Q: The surface in question is a mostly helical patch on a bacterial ATP:cob(I)alamin adenosyltransferase, covered by a 63-residue minibinder.

Target sequence: MGNVVTKHSISSELAQKMIDQAVAKARQMGVAENIAILDDGGNLKAFSRMDGAPILSIEIAQNKAYTALFGVSTQDFFDFIQRDPSLLAGIPTLARVAAYGGGFPIKVGGEVVGAIGVSGAPTVQHDVDCAKAALALVPDAMRAE

Starting binder sequence: SEEENEAQFRELIVAAFEFLAQTPASRRPEAIEEIREQFAQVPDEELRERLMKTLDEFVAMIQ

Here is the predicted structure of the unmutated complex.
């Protein structure tokens, strides 16, 4: 007792199903996305670069997922930091932080088990819609919004 | 000076969020308390209160 802790991390099976769902949504909307899923430790678990998705968004999708590991969407994180000019100026200088929409935590039973980040479409709303389509496979993800 | 306090606020808050970003979610409550203890040691009352308020708002947001 007390020498170890239990943590949970997203399974590869769920991560891949989420990727597939995000890709299907992107195709339905006629956009090309990079979709990244990180585990609870911030390590890449699954990734898809759709044909036509911009190279520059490969890292951005991963950074959105990384930032969402705080436990809130990257839009909510932006709303938090924009309240203070020093937060807004300082926090985005951190490595792997992307404080704008398209990143969401993946929560199961209130625990952050991973995160999803989507980037590459013409608008952030496209990215958000793709991420939300994947999150629908995870009931707890609805509460993360 | 206000410029020095703003620079210190930015430095300390960026360091705190870097520490949190590198901390697994399962250990985040302990990391937050370590940051709170560090902020409590800041001698300037106005800076200390601003740091604590920012941390408290973040903690409330992620719950």

What lines that surface?

A: The target offers aromatic Y66, F70, F77 and F80, aliphatic V72, L87, I91 and L94, and a polar edge at D84 and S86. The binder lays its first and third helices across them, with the start of its second helix alongside. All structures and binding effects here are model predictions, and experiments might show otherwise.

Q: Each trial edits the parent sequence, the best binder so far. What happens with R10->W and E57->L?

A: The variant ranks far worse. In the parent sequence, R10 on helix 1 hydrogen bonds to the target's S86, while E57 on helix 3 only grazes the target's F80. Both edits trade charge for a hydrophobic group, but no reliable pose emerges to show which matters. Neither is kept.

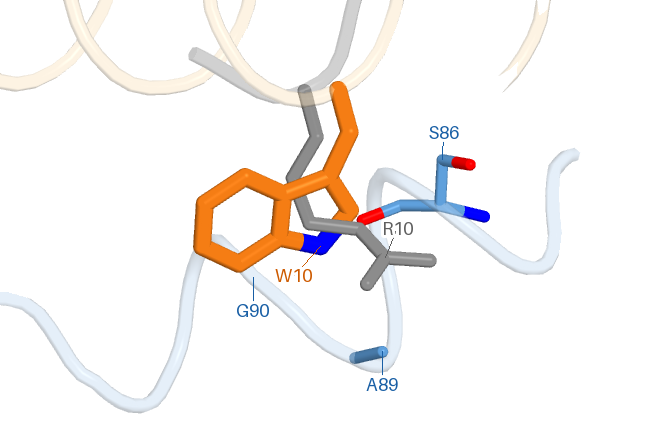
R10->W beside the target's S86, A89 and G90, with the old side chain gray, the new one orange and target residues blue. Each close-up shows one of several predicted models, with close polar atoms joined by dashes; the text goes by what most predictions agree on, which may be fewer bonds.

Q: And I62->Y, at the end of helix 3?

A: It is a poorer predicted binder, so I62 stays. Isoleucine rests on the target's V72, whereas tyrosine lies against the target's F70 and G71 instead. A compact aliphatic side chain may suit this spot better than a ring.

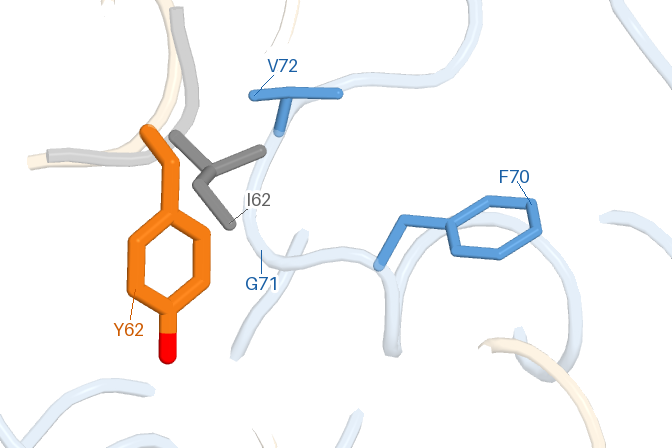
I62->Y with the target's F70, G71 and V72.

Q: How do E18->Y, A25->I and I62->F fare together?

A: They rank lower and are dropped. Beforehand, the binder's E18 lies on the target's L94, A25 skims D40 and V112, and I62 meets V72. The variant's placement is too uncertain to read new contacts. Another ring at position 62 fits the previous trial, but any of these edits could be responsible.

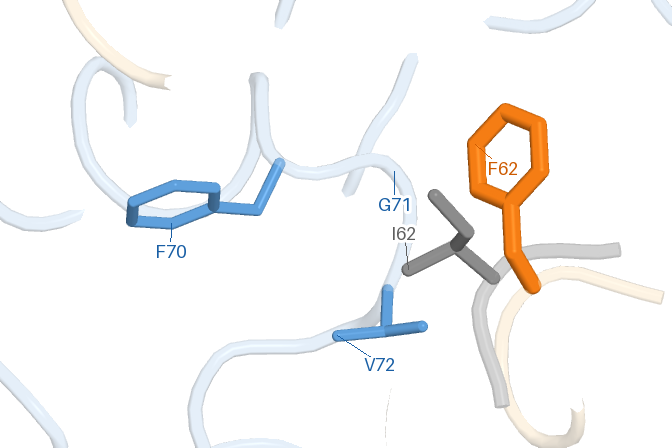
I62->F with the target's F70, G71 and V72.

Q: What about E6->D, R10->H and F58->Y?

A: This set is expected to hurt and is not retained. The binder's E6 and R10 both hydrogen bond to the target's S86, and shorter replacements might not reach. F58, on helix 3, sits against the target's F70 and F80, where a hydroxyl could be awkward to bury. Without a dependable pose, these remain guesses.

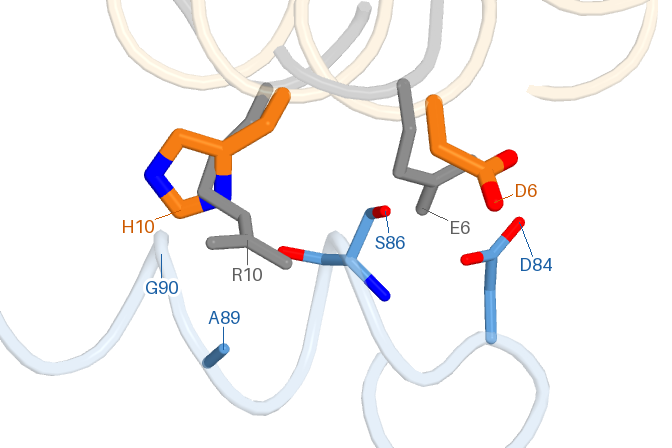
R10->H and E6->D near the target's D84, S86, A89 and G90.

Q: What does A25->V do?

A: It ranks better and joins the parent sequence. At the start of helix 2, alanine scarcely reaches the target's D40 and V112, while valine settles against V112. The edit stands alone, so the gain is its own, probably from filling a small hydrophobic gap.

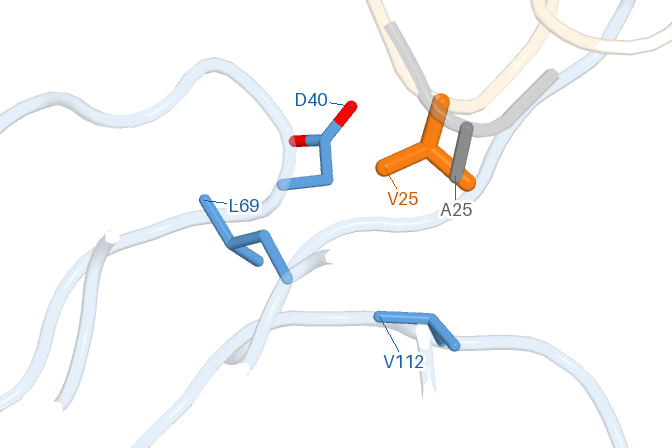
A25->V among the target's D40, L69 and V112.

Q: How does R10->Q compare?

A: It ranks about the same, and R10 remains. Arginine leans on the target's S86; glutamine hydrogen bonds to that residue's backbone and touches G90. Elsewhere, the binder's R28 loses contact with the target's F70. The positive charge at position 10 appears dispensable, at least when another long polar side chain takes over.

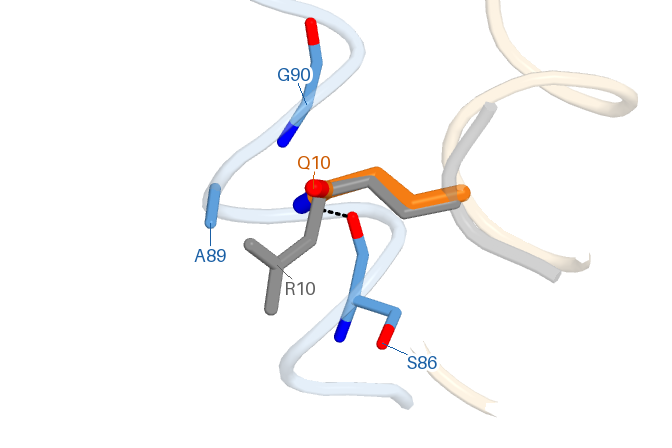
R10->Q beside the target's S86, A89 and G90.

Q: What follows from A21->E, R27->I and R50->Q?

A: The combination is computed to be unfavorable and is discarded. Glutamate at binder position 21, on helix 1, keeps the backbone hydrogen bond to the target's Y66 and adds another to it. Position 27 has no lasting contact either way. On helix 3, R50 gives up its salt bridge to the target's D84, and the binder's E6 loses its bond to S86. Those losses may outweigh the new bond.

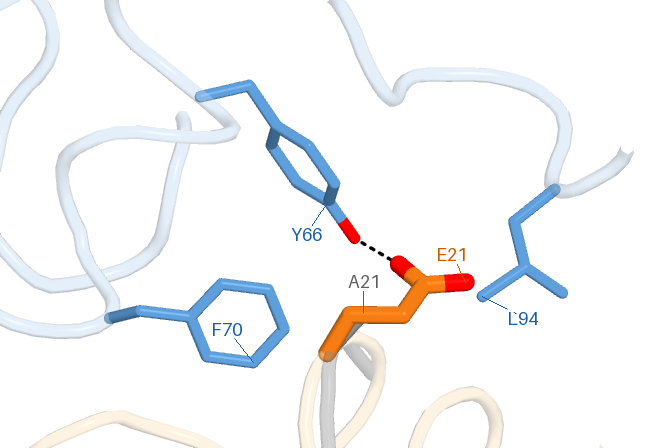
A21->E with the target's Y66, F70 and L94.

Q: And E37->Q?

A: The ranking is essentially unchanged, so the parent sequence stands. Neither side chain at this helix 2 position makes steady contact with the target, which plausibly explains why the charge matters little.

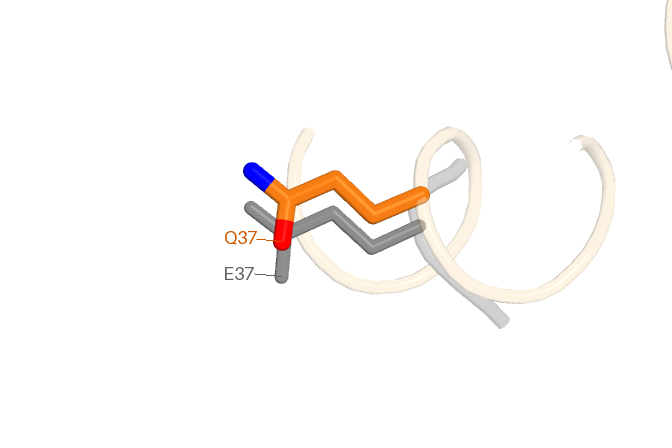
E37->Q, with no target residue near enough to draw.

Q: Where do E18->M and R50->N land?

A: Far lower in the ranking, and both are rejected. Methionine lies on the target's L94 just as glutamate does, but asparagine cannot replace the salt bridge to D84. The binder's F9 and V14 also slip off the target's L87 and L94, respectively. The missing bridge is again a suspect, though it is not isolated.

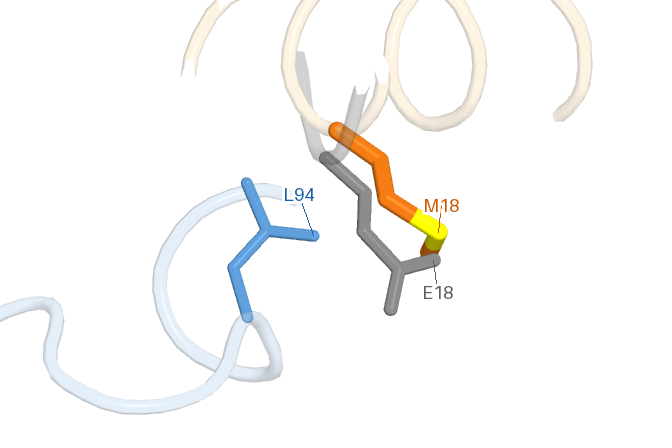
E18->M next to the target's L94.

Q: What comes of R28->H with R50->I?

A: The result is a much poorer predicted binder, and it is set aside. From helix 2, R28 hydrogen bonds to the backbone of the target's L69 and F70; histidine merely rests on F70. Isoleucine at 50 abandons the target's D84, while the binder's E6 loses S86 and its F17 loses F70. Removing polar anchors at both ends of the interface may unsettle the middle.

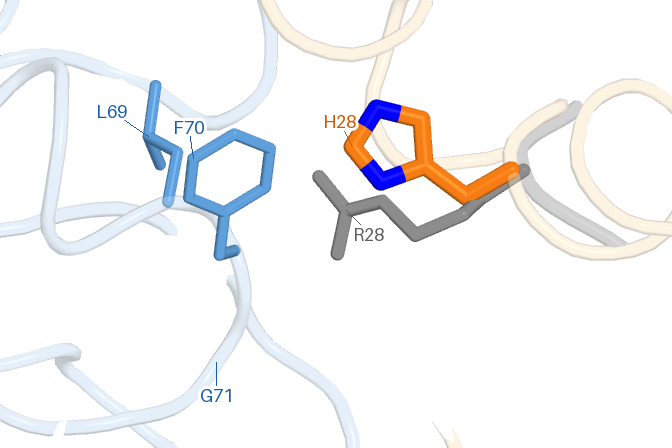
R28->H with the target's L69, F70 and G71.

Q: How about Q22->H and T54->R?

A: The pair ranks worse and goes no further. Position 22, on helix 1, loses a faint touch on the target's Y66. On helix 3, arginine at 54 preserves threonine's contact with the target's L87 and adds a salt bridge to D84. The contacts do not explain the decline, and an extra bridge evidently guarantees nothing.

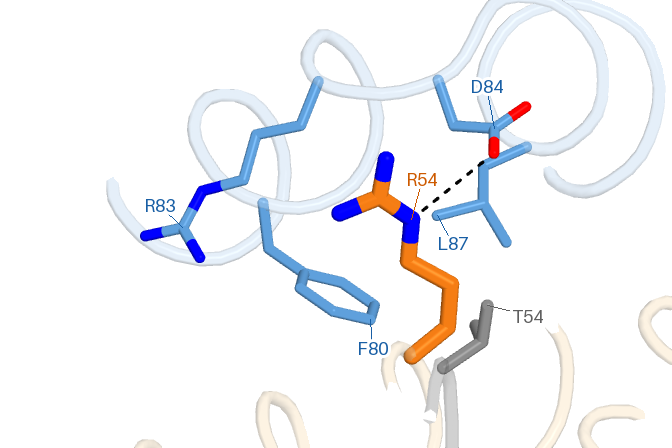
T54->R among the target's F80, R83, D84 and L87.

Q: What is the outcome of N5->Y, A21->Q and S26->H?

A: They rank higher, and all enter the parent sequence. Glutamine at 21 gives up alanine's backbone bond to the target's Y66, but keeps F70, reaches L94 and hydrogen bonds to the backbone of A95. Histidine at 26, on helix 2, touches the target's K7 as serine does, and position 5 stays clear. Meanwhile the binder's R28 loses F70. The amide's longer reach is a plausible reason for the gain, but credit cannot be divided.

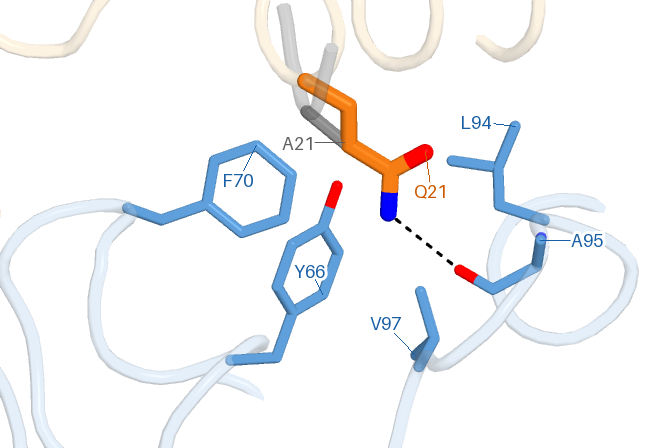
A21->Q with the target's Y66, F70, L94, A95 and V97.

Q: What about F17->R, R28->E and F58->N?

A: They are expected to hurt greatly, and none is kept. In the parent sequence, F17 on helix 1 nestles among the target's F70, F77, F80 and I91, with the binder's F58 also on F70 and F80. R28 bonds to the backbone of the target's L69. The variant has no trustworthy pose, but charged and polar groups probably cannot replace rings in so hydrophobic a center.

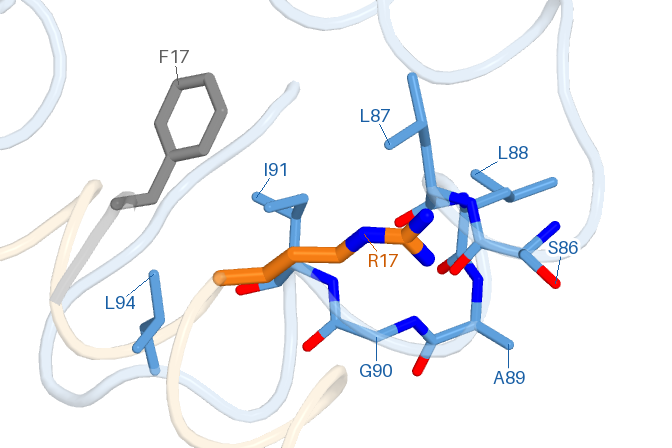
F17->R, with the variant laid onto the earlier design's pose, near the target's L87, G90, I91 and L94.

Q: And R28->K with F39->I?

A: This is a better predicted binder and becomes the parent sequence. Lysine loses the backbone hydrogen bond to the target's L69, only brushing L69 and F70. Position 39, on helix 2, has no steady target contact before or after. Elsewhere, the binder's V14 gains the target's I91 and F58 gains F77, while I13 leaves I91 and Q21 leaves L94. A subtle repacking may be involved, but the contacts give no clear cause.

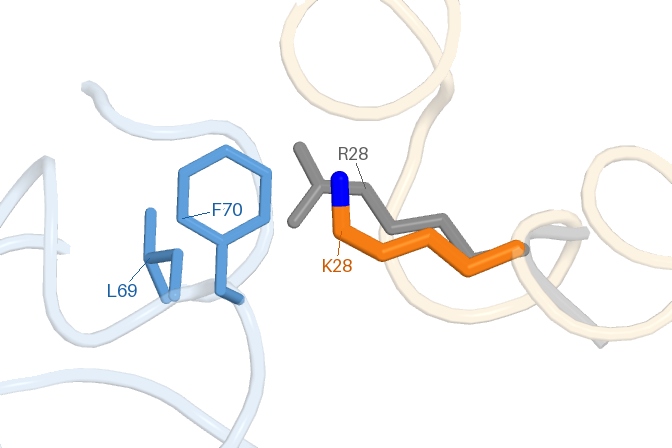
R28->K beside the target's L69 and F70.

Q: How do R10->Q, I13->M and E18->R do?

A: They rank lower, leaving the parent sequence intact. Along helix 1, glutamine bonds to the backbone of the target's S86 but loses arginine's contact with A89. Methionine stays on the target's L87 and arginine at 18 on L94, and the binder's E57 even gains a salt bridge to the target's R83. Since R10->Q alone is neutral in an earlier setting, suspicion leans toward the other edits, without an evident structural reason.

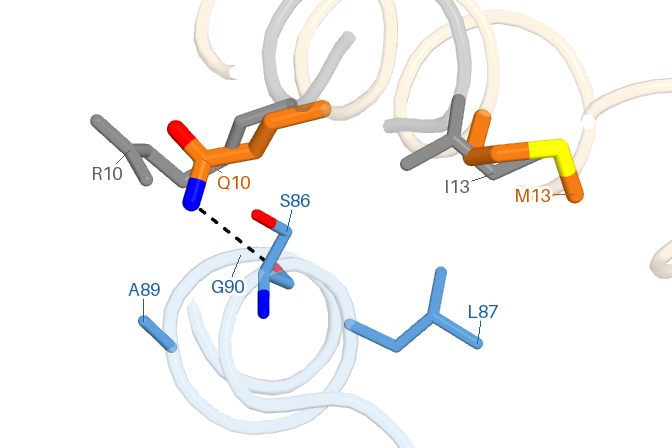
R10->Q and I13->M with the target's S86, L87, A89 and G90.

Q: What happens with R10->M, V14->T and E57->R?

A: These are computed to be unfavorable and are not adopted. Methionine forfeits the hydrogen bond to the target's S86. Threonine, on helix 1, puts a hydroxyl by the target's G90 and I91 and loses L94. Arginine at 57 bonds to the backbone of the target's F80 but approaches the like-charged R83. The binder's Q21 also trades its bond to A95 for one to Y66. Any of these could contribute.

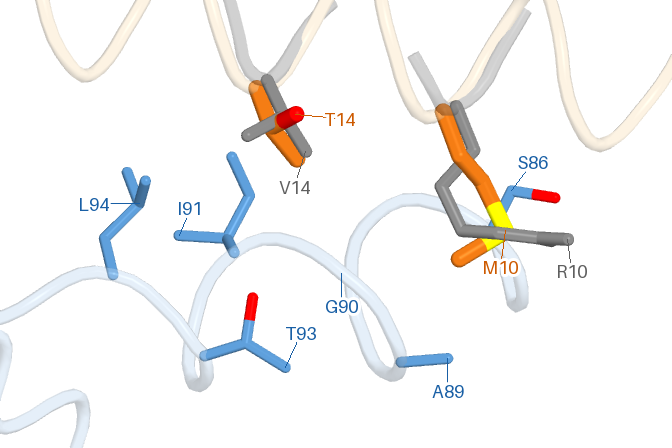
V14->T and R10->M near the target's S86, A89, G90, I91 and L94.

Q: Which design comes out best overall?

A: The one carrying N5->Y, A21->Q, A25->V, S26->H, R28->K and F39->I. It ranks far better than the start, with a confidently predicted interface.

Final binder sequence: SEEEYEAQFRELIVAAFEFLQQTPVHRKPEAIEEIREQIAQVPDEELRERLMKTLDEFVAMIQ

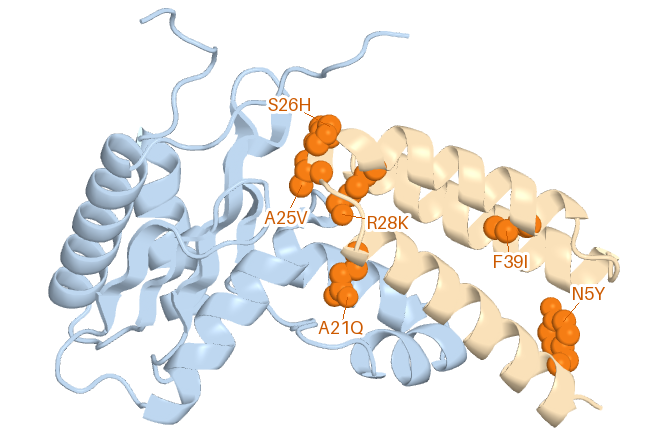
The whole final complex, with the target pale blue, the binder pale orange and side chains that differ from the start as orange spheres.

Q: So what does this target want from a binder?

A: The predictions favor a hydrophobic center, with binder F17 and F58 against the target's F70, F77 and F80. Around them, binder F9, I13 and T54 cover the target's L87, V14 meets I91 and L94, L20 meets F70, and M61 and I62 cover V72. Valine at 25, against the target's V112, is the only gain traced to a single edit.

At the rim, they favor arginine at 50 facing the target's D84, since every variant lacking it ranks lower, though always alongside other edits. A long polar side chain at 10 suits the target's S86, and glutamine at 21 can reach the backbone of A95. Lysine serves at 28 without arginine's hydrogen bonds.

The predictions argue against rings at 62 and, less directly, against polar replacements at 14, 17 and 58. New hydrogen bonds or salt bridges are not enough in themselves, as several variants gain them and still rank worse.